Q: The target is a Cu-Zn superoxide dismutase from Sphingorhabdus.

Target sequence: MNRKLILLLAIAPLAACKSLEKPQSKADARADMAAASLRYTDGSGIAKFLQEKGGVRGKLWLQVPRKGNYAMHVHAVGKCEGPDFSSAGPHWNPETKKHGLDNPAGPHKGDLPNIEAYSDINVVVDFFLPDVRLKGEGGMLDADGAALVIHERADDNITDPSGNSGKRIVCGVINRE

Starting minibinder: MSLREKVEKFAEEIIEELKNKDLSEEDLEKLKKRFREKMREFAHEALDQGLGKEFGKLHSEVMKKLKEARKQ

A: All structures and binding effects here come from computation, not experiment.

Q: The first trial changes binder Leu47 to Ile and Met63 to Gln. Leu47 rests against target Ile46, Lys48, Lys59 and Leu60, while Met63 grazes target Gln63. What happens?

A: The variant is far inferior by the score, with no reliable binding arrangement predicted. Isoleucine branches closer to the backbone and may fit leucine's place poorly, but either mutation could be responsible.

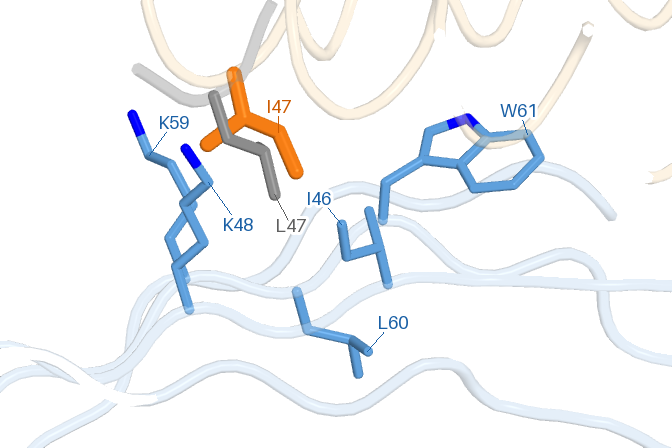
Binder Leu47 to Ile near target Ile46, Lys48, Lys59 and Leu60, with the old side chain gray, the new one orange and target residues blue. Throughout, dashed lines are the polar contacts of just the one model drawn; the description keeps to bonds found in a majority of the models.

Q: What about binder Arg36 to Ala with Met39 to Tyr? Arg36 lies against target Gly43 and Ser44, and Met39 brushes target Trp61.

A: The pair is expected to reduce affinity greatly, and the binder's placement becomes uncertain. Lost loop contact or crowding by tyrosine could explain it.

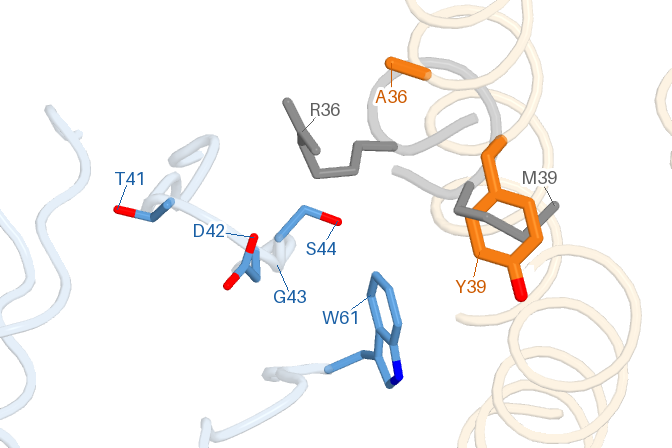
Binder Arg36 to Ala and Met39 to Tyr, with target Gly43, Ser44 and Trp61.

Q: Binder Phe55 sits against target Trp61. How does Phe55 to Arg fare?

A: It is far inferior by the score and yields no dependable complex. A flexible, charged side chain is probably a poor substitute for a nonpolar ring beside tryptophan.

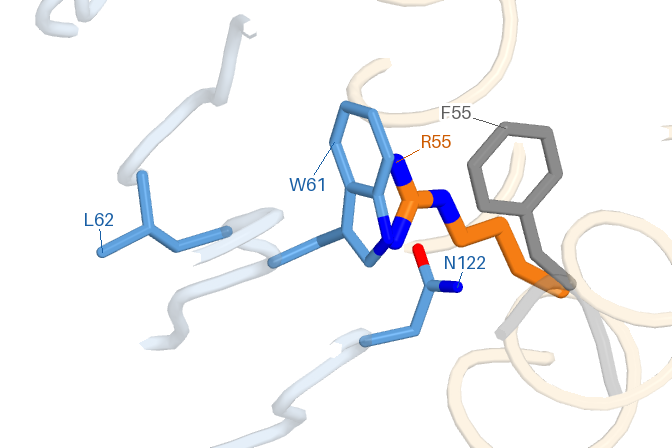
Binder Phe55 to Arg, laid onto the earlier pose, near target Trp61.

Q: And binder Phe55 to Met with His59 to Ile? Both original rings touch target Trp61, and His59 also contacts and hydrogen-bonds to target Asn122.

A: Together they are expected to reduce affinity sharply, again without a trustworthy pose. The replacements are nonpolar, which suggests that greasiness alone is insufficient. Ring shape or the hydrogen bond may matter. The starting design remains the current lead.

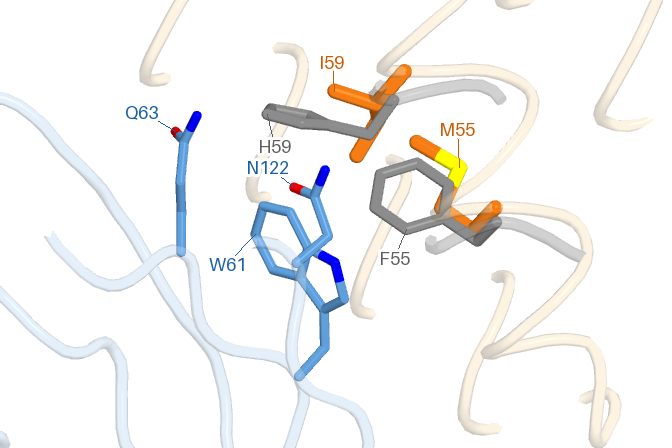
Binder Phe55 to Met and His59 to Ile, with target Trp61, Gln63 and Asn122.

Q: Next come binder Arg36 to Tyr and His44 to Ser. Arg36 meets target Gly43 and Ser44. His44 touches target Ile46 and Lys48, hydrogen-bonding to Lys48 and Glu177.

A: This variant is superior by the score and becomes the current lead. Tyr36 lies along target Asp42 and Gly43 and hydrogen-bonds to Asp42's backbone. Binder Ser44 keeps a hydrogen bond to target Lys48, and binder Lys32 gains a salt bridge with target Asp42. A better hold on that loop may help, though neither mutation can be credited alone.

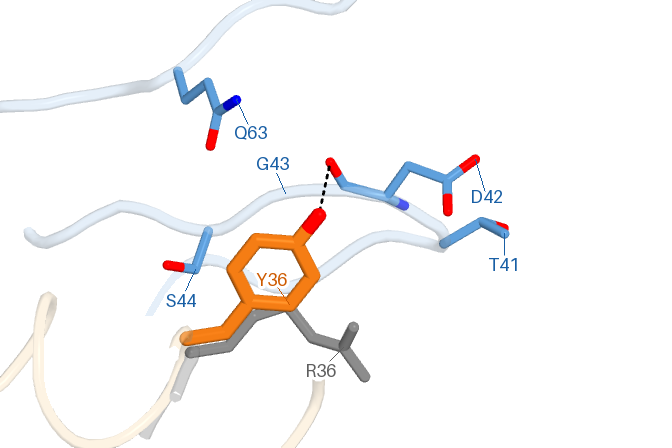
Binder Arg36 to Tyr beside target Thr41, Asp42, Gly43 and Ser44.

Q: What follows from binder Ala43 to Lys with Lys53 to Ile? Ala43 nestles against target Trp61, and Lys53 only skims target Val124.

A: They are expected to reduce affinity greatly, and no convincing arrangement emerges. Lysine may be too long and polar for alanine's space, although the second mutation clouds that inference.

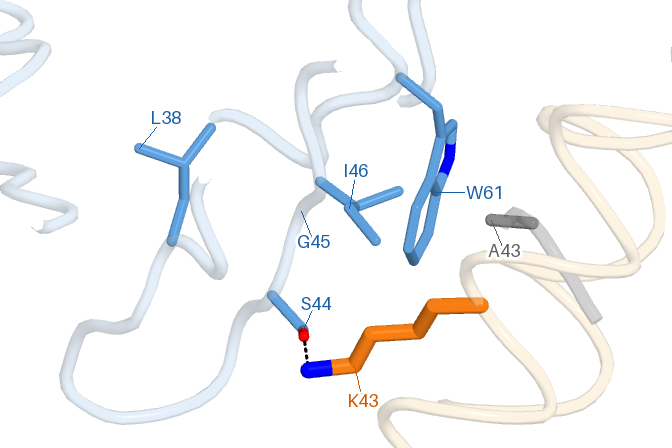
Binder Ala43 to Lys near target Ile46 and Trp61.

Q: Binder Gly56 makes faint contact with target Asn122. What does Gly56 to Gln do?

A: It is far superior by the score and joins the current lead. Glutamine reaches target Asn122 and Val124 and hydrogen-bonds to Asn122's backbone. It probably fills empty space while giving the strand a polar partner, and it also suits a helix better than glycine.

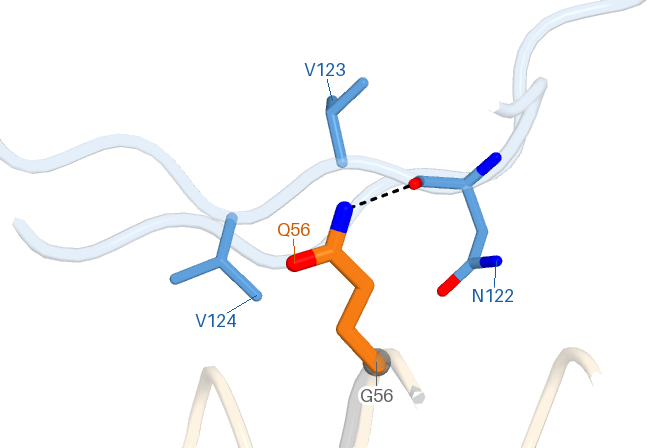
Binder Gly56 to Gln beside target Asn122, Val123 and Val124.

Q: How about binder Lys32 to Glu, at the salt bridge with target Asp42?

A: The charge reversal is expected to reduce affinity. Glu32 finds no lasting partner, and binder Tyr36 loses its hold on target Asp42 and Gly43, although binder Arg40 gains a hydrogen bond to target Ser44. The acidic loop seems to prefer a positive neighbor.

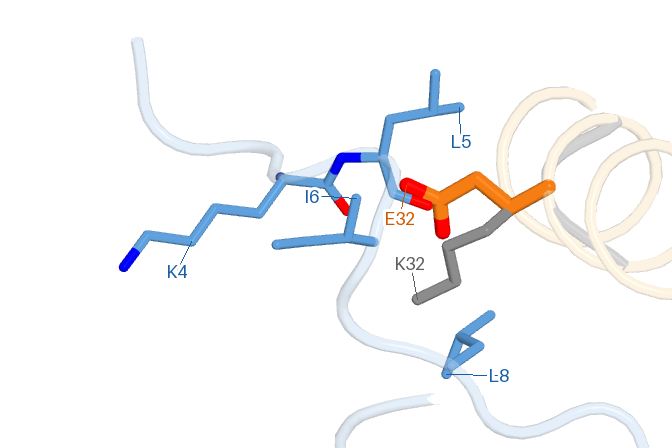
Binder Lys32 to Glu, with the old binder laid onto the new pose and target Lys4, Leu5, Ile6 and Leu8 drawn.

Q: Now take binder Met39 to Phe with Arg40 to Ala. Met39 grazes target Ser44 and Trp61. Arg40 covers target Ser37, Ser44, Gly45 and Ile46 and hydrogen-bonds to Gly45's backbone, but sits near the like-charged target Arg39.

A: The result is inferior by the score. Phe39 still only brushes Trp61, and Ala40 scarcely reaches target Ser44 and Ile46. Arginine's contacts may outweigh its charge repulsion, though phenylalanine could share the blame.

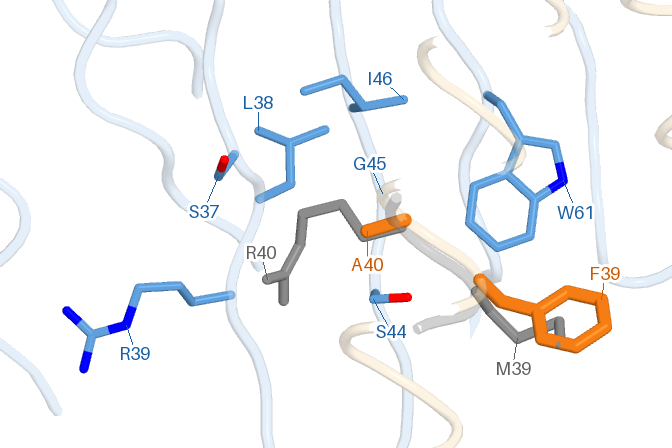
Binder Met39 to Phe and Arg40 to Ala, with target Ser37, Arg39, Gly45, Ile46 and Trp61.

Q: Binder Asp48 forms a salt bridge with target Lys48. What comes of Asp48 to Ser?

A: It is expected to reduce affinity. Serine makes only marginal contact with the lysine, and the binder shifts. Binder Tyr36 loses its hydrogen bond to target Asp42, while binder Arg40 moves away from target Arg39 and bonds to target Ser44. The charge pair likely helps position the helix.

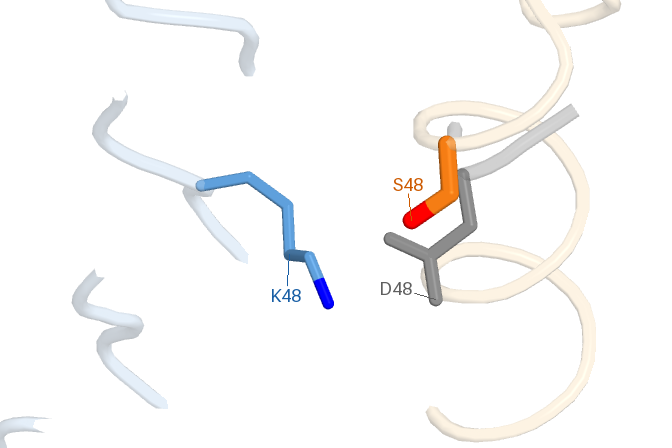
Binder Asp48 to Ser beside target Lys48.

Q: And binder Lys64 to Leu, where the lysine has no consistent target contact?

A: The two are about level by the score, so the current lead stays. Leucine does not engage the target either, which probably explains the indifference.

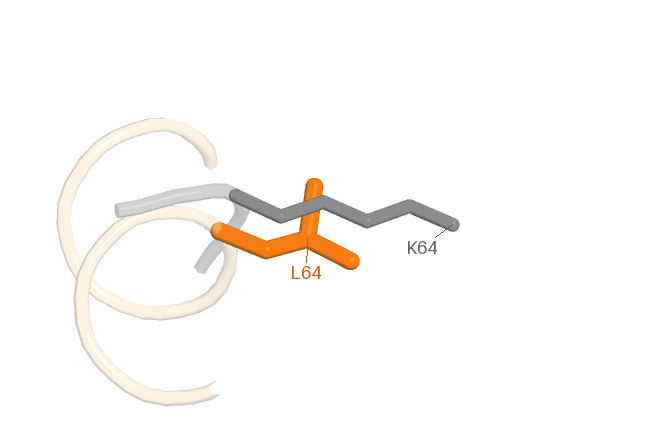
Binder Lys64 to Leu, with no target residue close enough to draw.

Q: Binder Ser60 hydrogen-bonds to target Asp120 and Asn122. How does Ser60 to Ala compare?

A: It is expected to enhance affinity and is carried into the current lead. Ala60 settles against target Ile121. Binder Gln56 now bonds to target Asn122's side chain instead of its backbone, binder His59 loses its snug contact with Asn122, and binder Tyr36 loses its bond to target Asp42. A small, helix-friendly nonpolar residue may be worth more here than hydrogen bonds that water could also supply.

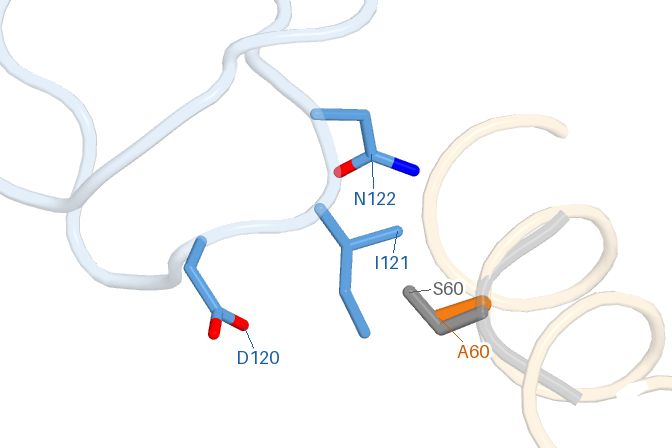
Binder Ser60 to Ala near target Asp120, Ile121 and Asn122.

Q: What about binder Tyr36 to Ser? The ring lies on target Asp42 and Gly43, and its backbone hydrogen-bonds to target Ser44.

A: That is inferior by the score. Serine keeps the backbone bond and adds its own to target Ser44, but the ring's contacts vanish, as does the bridge from binder Lys32 to target Asp42. Covering the loop appears more valuable than the added bond.

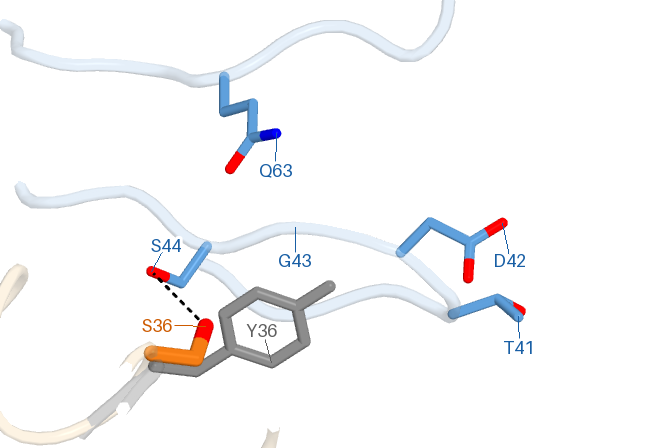
Binder Tyr36 to Ser beside target Asp42, Gly43 and Ser44.

Q: Binder Gln56 touches target Asn122 and Val124, hydrogen-bonding to Asn122. What is predicted for Gln56 to Leu?

A: It is expected to reduce affinity substantially. Leucine touches target Asn122, Val123 and Val124, but the hydrogen bonding goes, and binder Tyr36 leaves its loop. New links from binder Arg40 to target Ser44 and binder Asp48 to target Arg30 do not compensate. Position 56 seems to need a polar tip as well as reach.

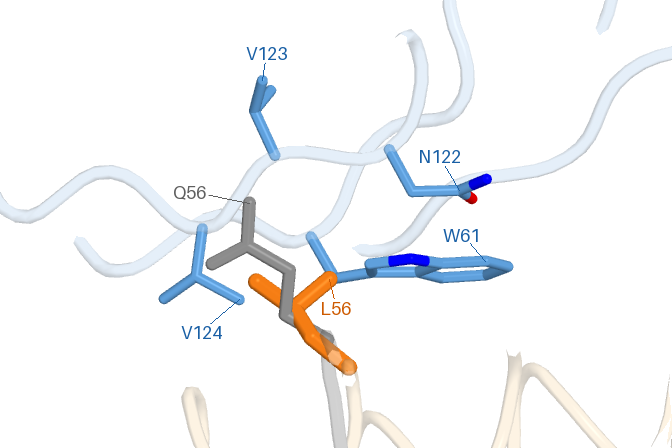
Binder Gln56 to Leu beside target Asn122, Val123 and Val124.

Q: Consider binder Tyr36 to Arg with Glu37 to Lys. Tyr36 holds the target's Asp42 to Ser44 loop, while Glu37 has no regular partner.

A: This combination is far inferior by the score. Arg36 touches target Gly43 and forms a salt bridge with target Asp42, but binder Lys32 loses its own. Lys37 stays unengaged, and binder Arg40 slips off target Ser37 and Ile46. Binder Gln56 regains its bond to target Asn122's backbone. Crowded positive charges may unsettle the helix's fit, but the mutations' effects cannot be separated.

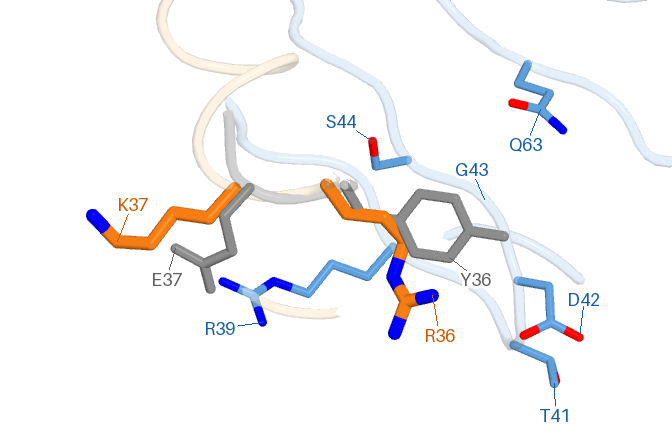
Binder Tyr36 to Arg and Glu37 to Lys, with target Arg39, Asp42, Gly43 and Ser44.

Q: And binder Tyr36 to Arg with Leu47 to Tyr? Tyr36 covers that same loop, and Leu47 rests against target Lys48, Lys59 and Leu60.

A: The pair is expected to reduce affinity greatly, leaving the binder's position unresolved. Since the starting design docks with Arg36, an oversized tyrosine at 47 is the likelier culprit, though it is not tested alone.

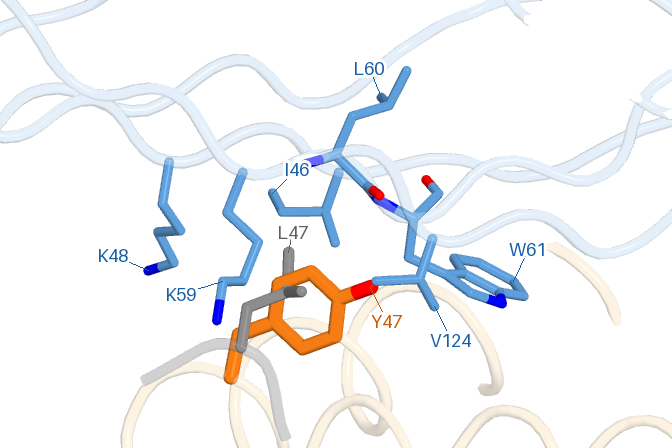
Binder Leu47 to Tyr near target Lys48, Lys59, Leu60 and Trp61.

Q: Which design is best overall?

A: The current lead, carrying Arg36 to Tyr, His44 to Ser, Gly56 to Gln and Ser60 to Ala. It is far superior to the start by the score, and its interface is predicted with confidence.

Final sequence: MSLREKVEKFAEEIIEELKNKDLSEEDLEKLKKRFYEKMREFASEALDQGLGKEFQKLHAEVMKKLKEARKQ

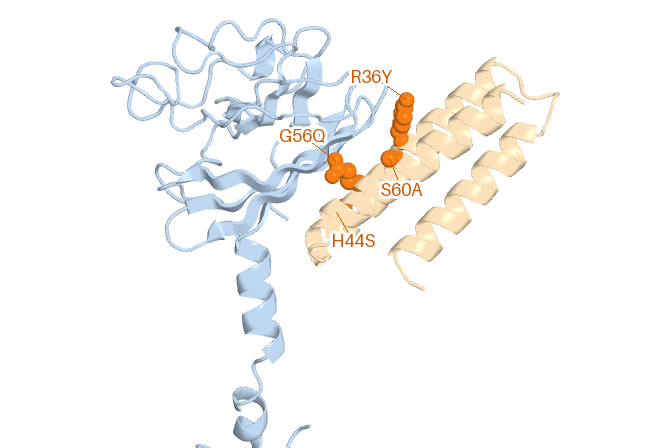
The final complex, with the target pale blue, the binder pale orange and side chains that differ from the start as orange spheres.

Q: What does this target want from a binder?

A: The predictions favor surrounding target Trp61 with a small Ala43 and the rings of Phe55 and His59, with Leu47 against the neighboring strands. The evidence is most direct for Phe55, since the others change only in pairs.

Near target Ile121 and Asn122, they favor a small nonpolar residue at binder position 60 and a long hydrogen-bonding one, glutamine, at 56. At the target's Asp42 loop, they favor a positive Lys32 and Tyr36's broad ring, with Arg40 probably helping alongside. Target Lys48 is best met by an acidic binder Asp48, with binder Ser44 offering a hydrogen bond.

They disfavor arginine at binder position 55, leucine at 56, a negative charge at 32, and serine at 36 or 48. More tentatively, they advise against enlarging Ala43, reshaping Leu47 or adding positive charge at 36 and 37.